Researcher: The target is a LytTR family transcriptional regulator DNA-binding domain-containing protein from Eubacteriales.

Target sequence: MKEMGDANKITGYGEHRELYRISTDEILYFEAVGEKVFAYTEQEIYEIKNRLYQIEEKVNSYDFTRASKSMLVNTDRISSIASISGSRGKIMMDNGEAVIASRMYYKPLLSSMKWKKIS

Starting nanobody, numbered sequentially: QVQLVESGGGLVQPGGSLRLSCAASGIFFAIATLGWYRQAPGKQRELVARSAVYVPPEYADSVKGRFTISRDNDKSTVYLQMNSLKPEDTAVYYCNIDNRYFPRRPDGDSWGQGTQVTVSS

Computed backbone of the complex, before any changes:
């Protein structure tokens, strides 16, 4: 587990299997799709060779919180969040993308944002 | 570079079936938006079927109920099962990968060379 700091790195792979060290503060969210996990930045997507729960344990000190069984979102990169039908949440990331928080994760996500630093 | 290789085209009688395949490399296939387009002589290229993560497949009205798009993530291959073929389905069919996940990816780099489908008696 990496030490807490201003930025930390996670290892990911490009589309041609290039190896990258990616700062966690650049990652908007992680998404599990089937048996694979991807990290999304504003400019690039990387494949992460870990299961989502392992990533969650590794990044839990960097303001990442579950939005669903398949999604970890960087709460420092959220611009807004709103309730939508079915007790879910619509999360707007600061790059303009929307992510859906599922029913089981929406309220815990909202609670975690009470601790988010406002700079 | 993304590489797309289509196969499975050919000549078939009306009412017949064909299965097109498109093998992809150089992309994160599991999260890609995959599509089949077609272009008949003298016409614009048109969407036939599209598969994206988390949403049902999208089909052109003219092929709904007859064509089925599917994917095999282990083989990085997208398929188009074409049933009940009609002469108006005659076209060159192109595989496409839409780069909605990469704002800086150039459009147009994600097309195959095409495979001819001819439906005639």
């Amino acid at each position: 587990m990496k030490e807490m700091g201003d930025a930390n790195k996670i290892t990911g792979y490009g589309e041609h299997r290039e190896l990258y060290r990616i700062s966690t503060d650049e990652i908007l969210y992680f998404e599990a799709v089937g048996e694979k996990v991807f990290a999304y930045t504003e400019q690039e997507i990387y494949e992460i060779k870990n299961r989502l729960y392992q990533i969650e344990e590794k990044v839990n000190s960097y303001d990442f919180t579950r939005a669903s069984k398949s999604m970890l979102v960087n709460t420092d990169r959220i611009s807004s969040i709103a309730s939508i039908s079915g007790s879910r949440g619509k999360i707007m990331m600061d790059n303009g993308e929307a992510v859906i928080a599922s029913r089981m994760y929406y309220k815990p996500l909202l609670s975690s944002m009470k601790w988010k630093k406002i700079s | 570079q993304v590489q797309l290789v289509e196969s499975g085209g050919g000549l078939v009688q009306p009412g017949g079936s064909l299965r097109l395949s498109c093998a992809a490399s150089g992309i994160f296939f599991a999260i890609a938006t995959l599509g089949w387009y077609r272009q008949a002589p003298g016409k614009q290229r048109e969407l036939v079927a599209r598969s994206a993560v988390y949403v049902p497949p999208e089909y052109a009205d003219s092929v709904k109920g007859r064509f089925t798009i599917s994917r095999d993530n282990d083989k990085s291959t997208v398929y188009l099962q074409m049933n009940s073929l009609k002469p108006e389905d005659t076209a060159v069919y192109y595989c496409n990968i839409d780069n909605r996940y990469f704002p800086r990816r150039p459009d147009g780099d994600s097309w195959g060379q095409g495979t001819q489908v001819t439906v005639s008696s």

Modeller: All structures and effects on binding here are computed predictions, not measurements.

Researcher: What does F28Y/Y54M do to binding strength?

Modeller: In CDR1, F28 lies against target G14, E15, F38, I45, Y46 and E47. In CDR2, Y54 hydrogen-bonds to target E31. Predicted binding decreases, with no reliable pose. Methionine cannot replace that hydrogen bond, and the added hydroxyl may crowd position 28.

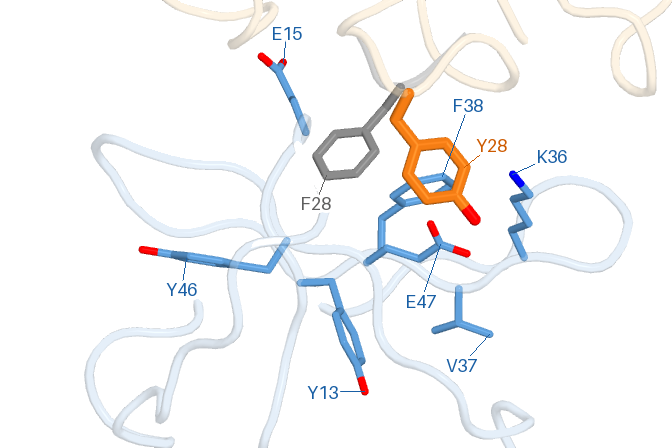
F28Y overlaid on the parent's pose near target E15, F38 and Y46, with the old side chain gray, the new one orange and target residues blue. Each close-up shows one of several predicted models, with close polar atoms joined by dashes; the text counts only contacts that most of the models share.

Researcher: Does G26E/R105Y affect how the nanobody binds?

Modeller: G26 in CDR1 grazes target E15 and H16, while R105 in CDR3 forms a salt bridge with E15. Modelled binding weakens, and the placement is uncertain. Removing a positive charge and adding a negative one near that glutamate could both hurt.

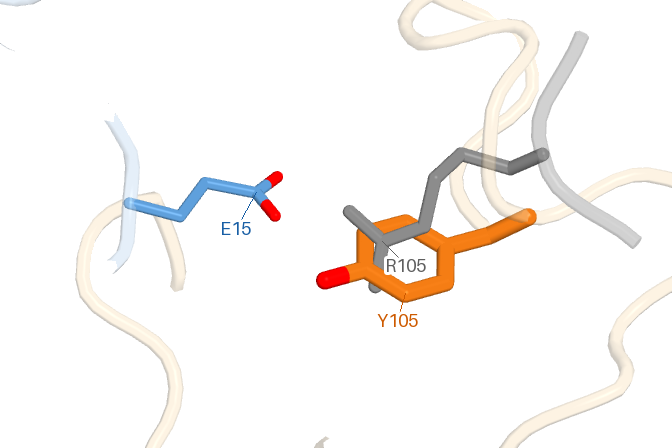
R105Y overlaid on the parent's pose beside target E15.

Researcher: Would F28S/I31V/Y101H make the binder better?

Modeller: Alongside F28, I31 in CDR1 contacts target V33, F38, Y40 and I45, and Y101 in CDR3 also rests on I45. Probably not; the prediction is worse, with no dependable pose. All three side chains shrink, likely leaving this hydrophobic patch poorly covered.

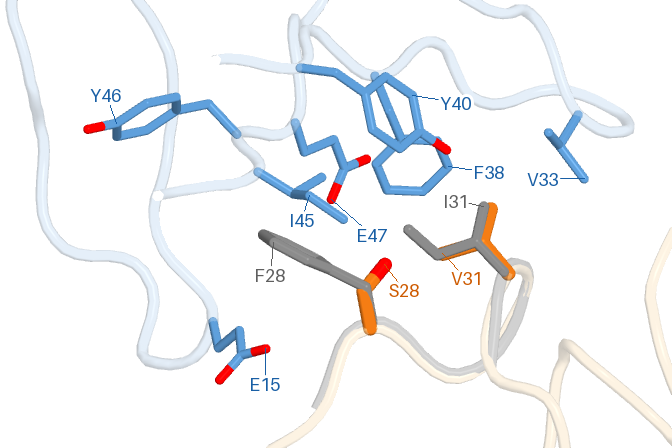
F28S and I31V overlaid on the parent's pose near target V33, F38 and I45.

Researcher: Should I prioritize Y101E/R105N?

Modeller: These residues supply packing on target I45 and the bridge to target E15. No, expected binding falls, and no clear pose emerges. Asparagine cannot form a salt bridge, and glutamate is a poor partner for isoleucine.

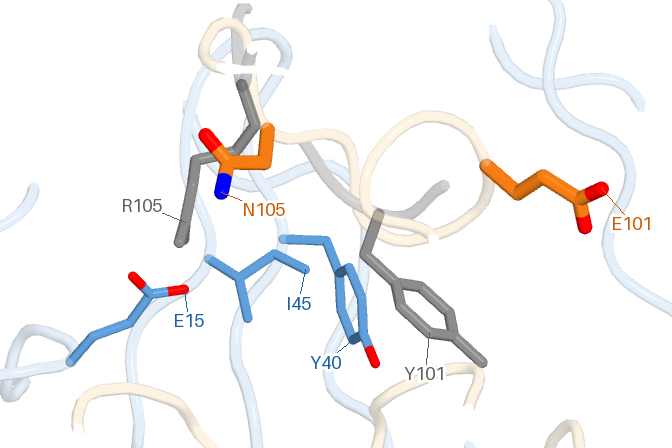
Y101E and R105N overlaid on the parent's pose near target E15 and I45.

Researcher: What is the impact of F28W/Y101E/F102Y?

Modeller: F28 and Y101 both touch target I45, while F102 in CDR3 has no stable contact. Predicted binding decreases, without a trustworthy pose. Tryptophan may be too bulky, though Y101E could account for the drop too.

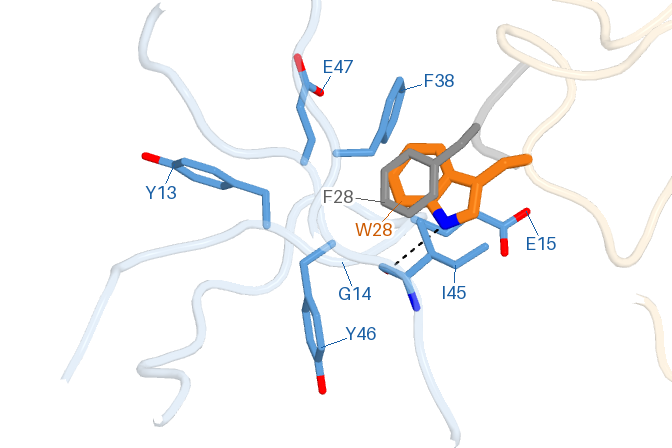
F28W among target E15, F38, I45 and Y46.

Researcher: Tell me whether G26N/A30W/I31M affects binding.

Modeller: G26 is peripheral, while A30 and I31 both meet target F38. It seems to: modelled binding weakens, and the pose is unresolved. Tryptophan needs far more room than alanine, and flexible methionine may fit less snugly than isoleucine.

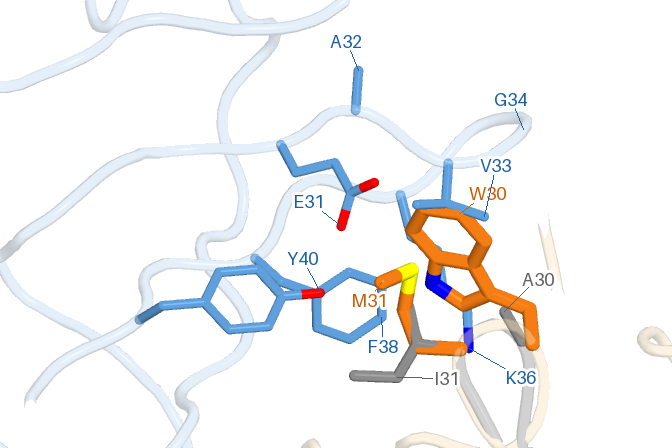
A30W and I31M overlaid on the parent's pose near target V33, F38 and Y40.

Researcher: Would P103Y/R104S/R105E be an improvement?

Modeller: In CDR3, P103 has no lasting contact, R104 brushes target Q43, and R105 pairs with target E15. Probably not; it looks worse in the prediction, with no convincing pose. Two positive charges disappear, and the new glutamate could repel E15.

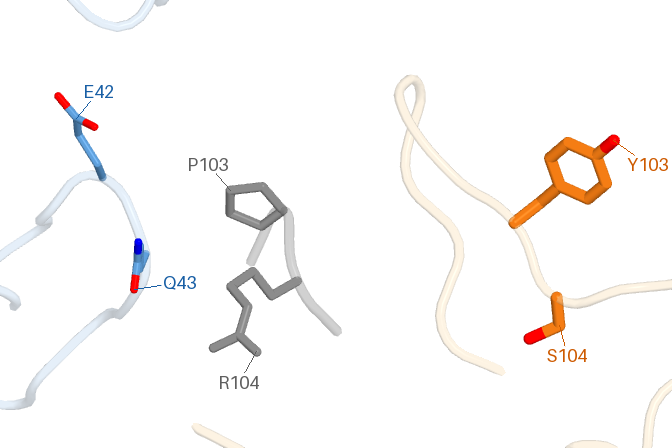
P103Y and R104S overlaid on the parent's pose near target E42 and Q43.

Researcher: Is I27V/F28Y/Y101R worth prioritizing?

Modeller: I27 in CDR1 only skims target E15, whereas F28 and Y101 cover target I45. No, expected binding falls, and the placement is unreliable. Both aromatic positions become more polar, which may disturb their packing.

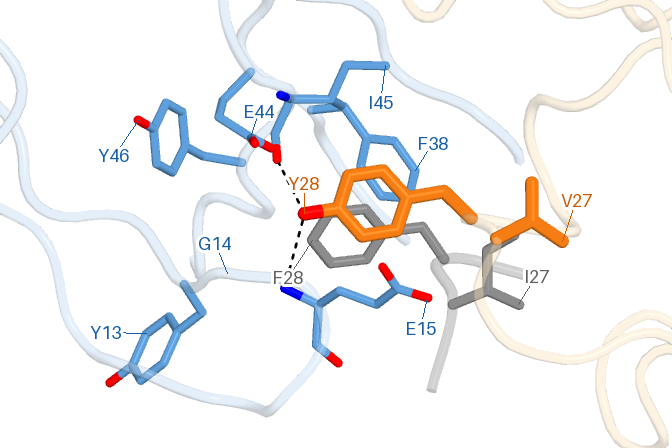
I27V and F28Y near target E15, F38 and I45.

Researcher: How does V53A/Y101F/R104S change binding strength?

Modeller: V53 in CDR2 lightly touches target V33, Y101 sits on target I45, and R104 grazes target Q43. Predicted binding decreases, with no settled pose. The ring at 101 survives, so those contacts offer little explanation; the lost hydroxyl or charge might matter.

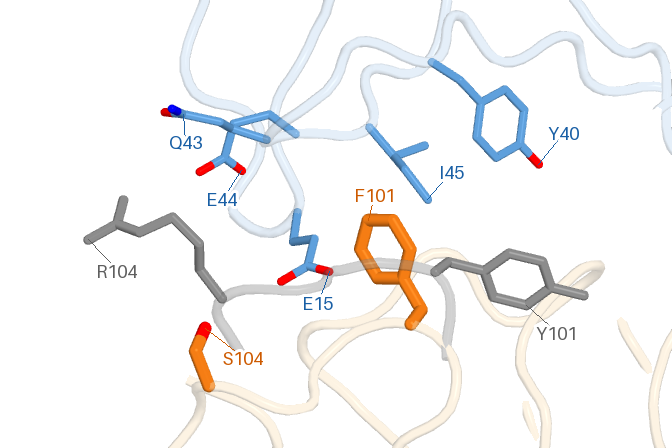
Y101F and R104S overlaid on the parent's pose near target Q43 and I45.

Researcher: Does F28E/Y101F/F102Y affect binding?

Modeller: F28 spans the patch around target F38, Y101 meets target I45, and F102 has no regular partner. Modelled binding weakens, leaving the pose in doubt. Glutamate at 28 plausibly costs both ring packing and repulsion from target E15 and E47.

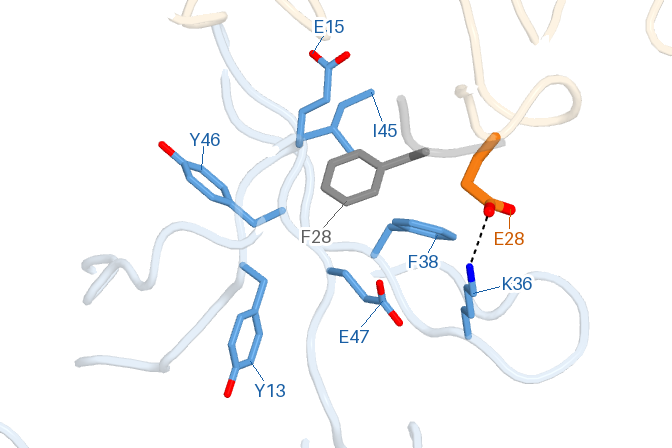
F28E among target E15, F38 and E47.

Researcher: Would G26M/I27R/F102Y make it better?

Modeller: G26 and I27 sit at the rim by target E15, and F102 makes no consistent contact. Probably not; predicted binding is worse, with no credible pose. Such faint contacts don't explain it, although replacing glycine can alter a loop's shape.

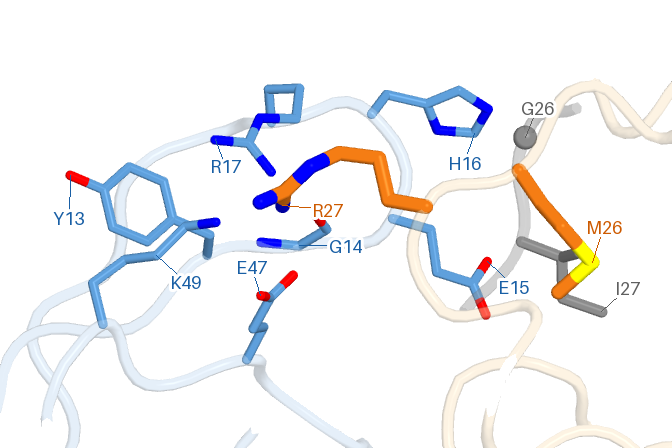
G26M and I27R overlaid on the parent's pose near target E15 and H16.

Researcher: Should I prioritize F28Y/P103G/R104K?

Modeller: F28 packs broadly around target F38, P103 has no firm contact, and R104 just reaches target Q43. No, expected binding falls, again without a reliable pose. Every design containing F28Y has fared worse, but glycine could also loosen CDR3. The parent sequence is still the starting one.

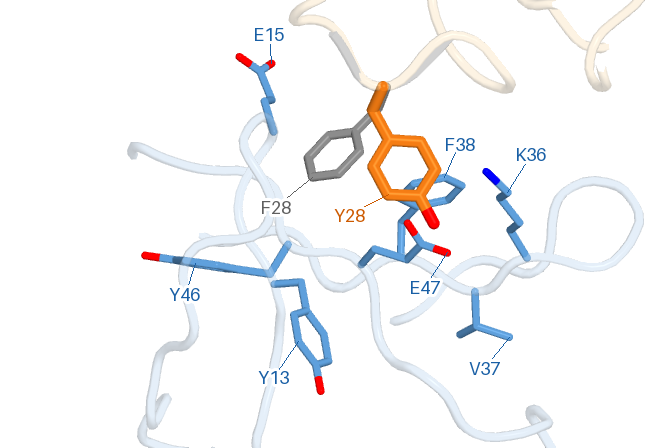
F28Y overlaid on the parent's pose near target F38, Y46 and E47.

Researcher: What impact does V55S/P103R have?

Modeller: Neither V55 in CDR2 nor P103 holds a steady contact with the target. Predicted binding increases, and this becomes the parent sequence. R103 hydrogen-bonds to the backbone of target N95 and lies against target E97. Binder R100 gains packing and a hydrogen bond with target Y40, and Y54 bonds to the backbone of target A32. Arginine's reach toward an acidic edge is a plausible reason, though S55, still without a stable contact, may help indirectly.

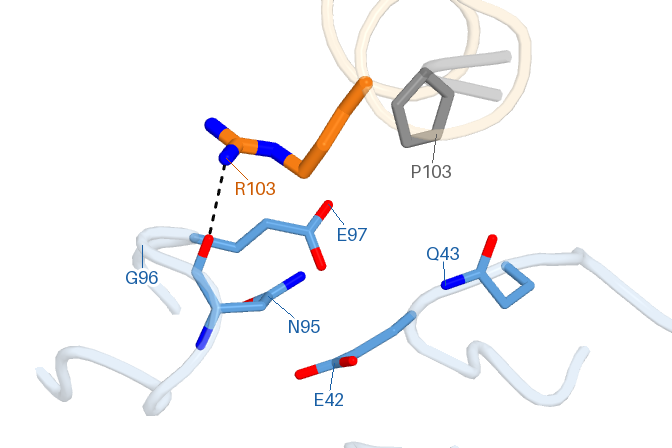
P103R near target N95, G96 and E97.

Researcher: Tell me whether R100L/R103V affects binding.

Modeller: R100 in CDR3 now forms a salt bridge with target E31, hydrogen-bonds to Y40 and packs against Y40 and E97. R103 engages target N95 and E97. It seems to: modelled binding weakens sharply, with no dependable pose. Aliphatic side chains supply neither charge nor hydrogen bonds, which likely explains the loss.

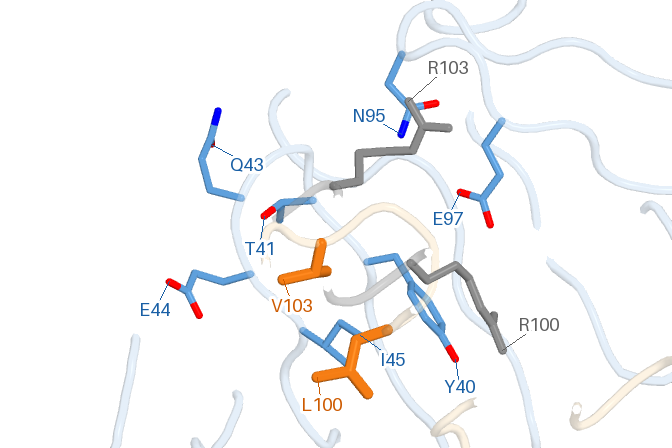
R100L and R103V near target Y40, N95 and E97.

Researcher: Would G26D/I31P/R105K improve the binder?

Modeller: G26 skims target E15, I31 covers target V33, F38, Y40 and I45, and R105 now bridges both E15 and E44. Probably not; the prediction is worse. D26 grazes target E15 and H16, P31 keeps only F38, and K105 pairs only with E44. R103 also loses its packing on target E97, and R104 its packing on Y40 and E44. Proline seemingly covers too little, and lysine's single amino group spans two carboxylates less readily than arginine does.

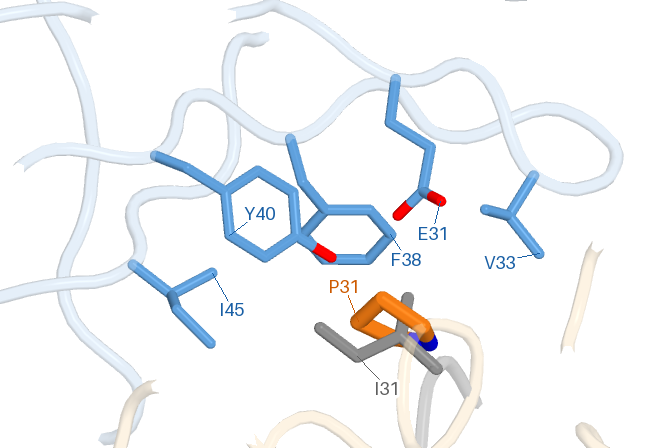
I31P near target V33, F38, Y40 and I45.

Researcher: Should I prioritize Y54R/P57T/D107G?

Modeller: Y54 rests on target E31 and hydrogen-bonds to it and to the backbone of A32. P57 in CDR2 and D107 in CDR3 have no persistent contacts. Yes, expected binding rises greatly, making this the parent sequence. The pose shifts, and R54 forms a salt bridge with target E31 and a hydrogen bond to Y40, both of which R100 gives up. I31 leaves target Y40, while F102 settles onto Y40 and E42, and Y101 onto E15. T57 and G107 make no stable contacts. Adding an arginine and removing an aspartate probably suits this acidic surface, but the three effects cannot be separated.

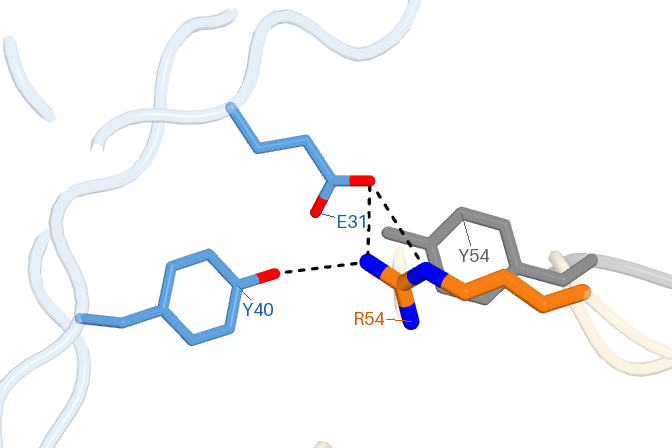
Y54R beside target E31 and Y40, with the old binder overlaid on the new pose.

Researcher: Which design is best overall?

Modeller: The one carrying Y54R/V55S/P57T/P103R/D107G. It is predicted to bind far better than the start, with moderate confidence in its interface.

Its sequence: QVQLVESGGGLVQPGGSLRLSCAASGIFFAIATLGWYRQAPGKQRELVARSAVRSPTEYADSVKGRFTISRDNDKSTVYLQMNSLKPEDTAVYYCNIDNRYFRRRPGGDSWGQGTQVTVSS

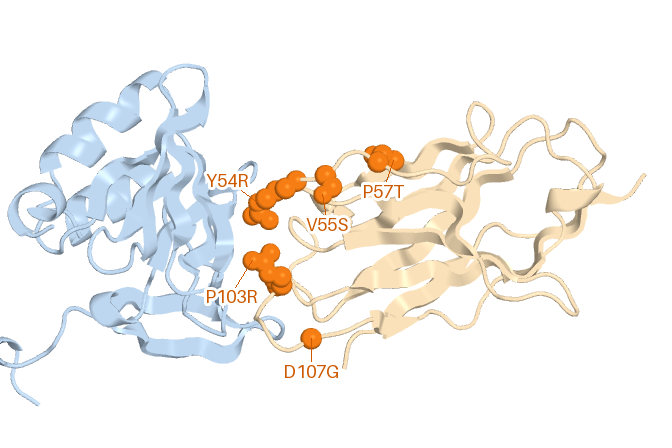
The final complex, with the target pale blue, the binder pale orange and the side chains that differ from the start as orange spheres.

Researcher: What does this target want from a binder?

Modeller: The predictions favor hydrophobic cover for the strand residues V33, F38 and I45, provided by binder F28, I31 and Y101. Binder F102 adds aromatic packing on target Y40 and its neighbouring loop.

Around that core, they favor arginines and hydrogen bonding. R54 pairs with target E31, and R105 with target E15 and E44. Binder N99 and Y101 also hydrogen-bond to E15, while R103 and R104 bond to the target backbone at G96 and D94, respectively.

They disfavor replacing F28 or Y101, even with similar rings, swapping out I31 or R105, making 100 and 103 aliphatic, and adding acidic residues near the target's glutamates. Since every design combines mutations, these preferences are inferences, with no single position tested alone.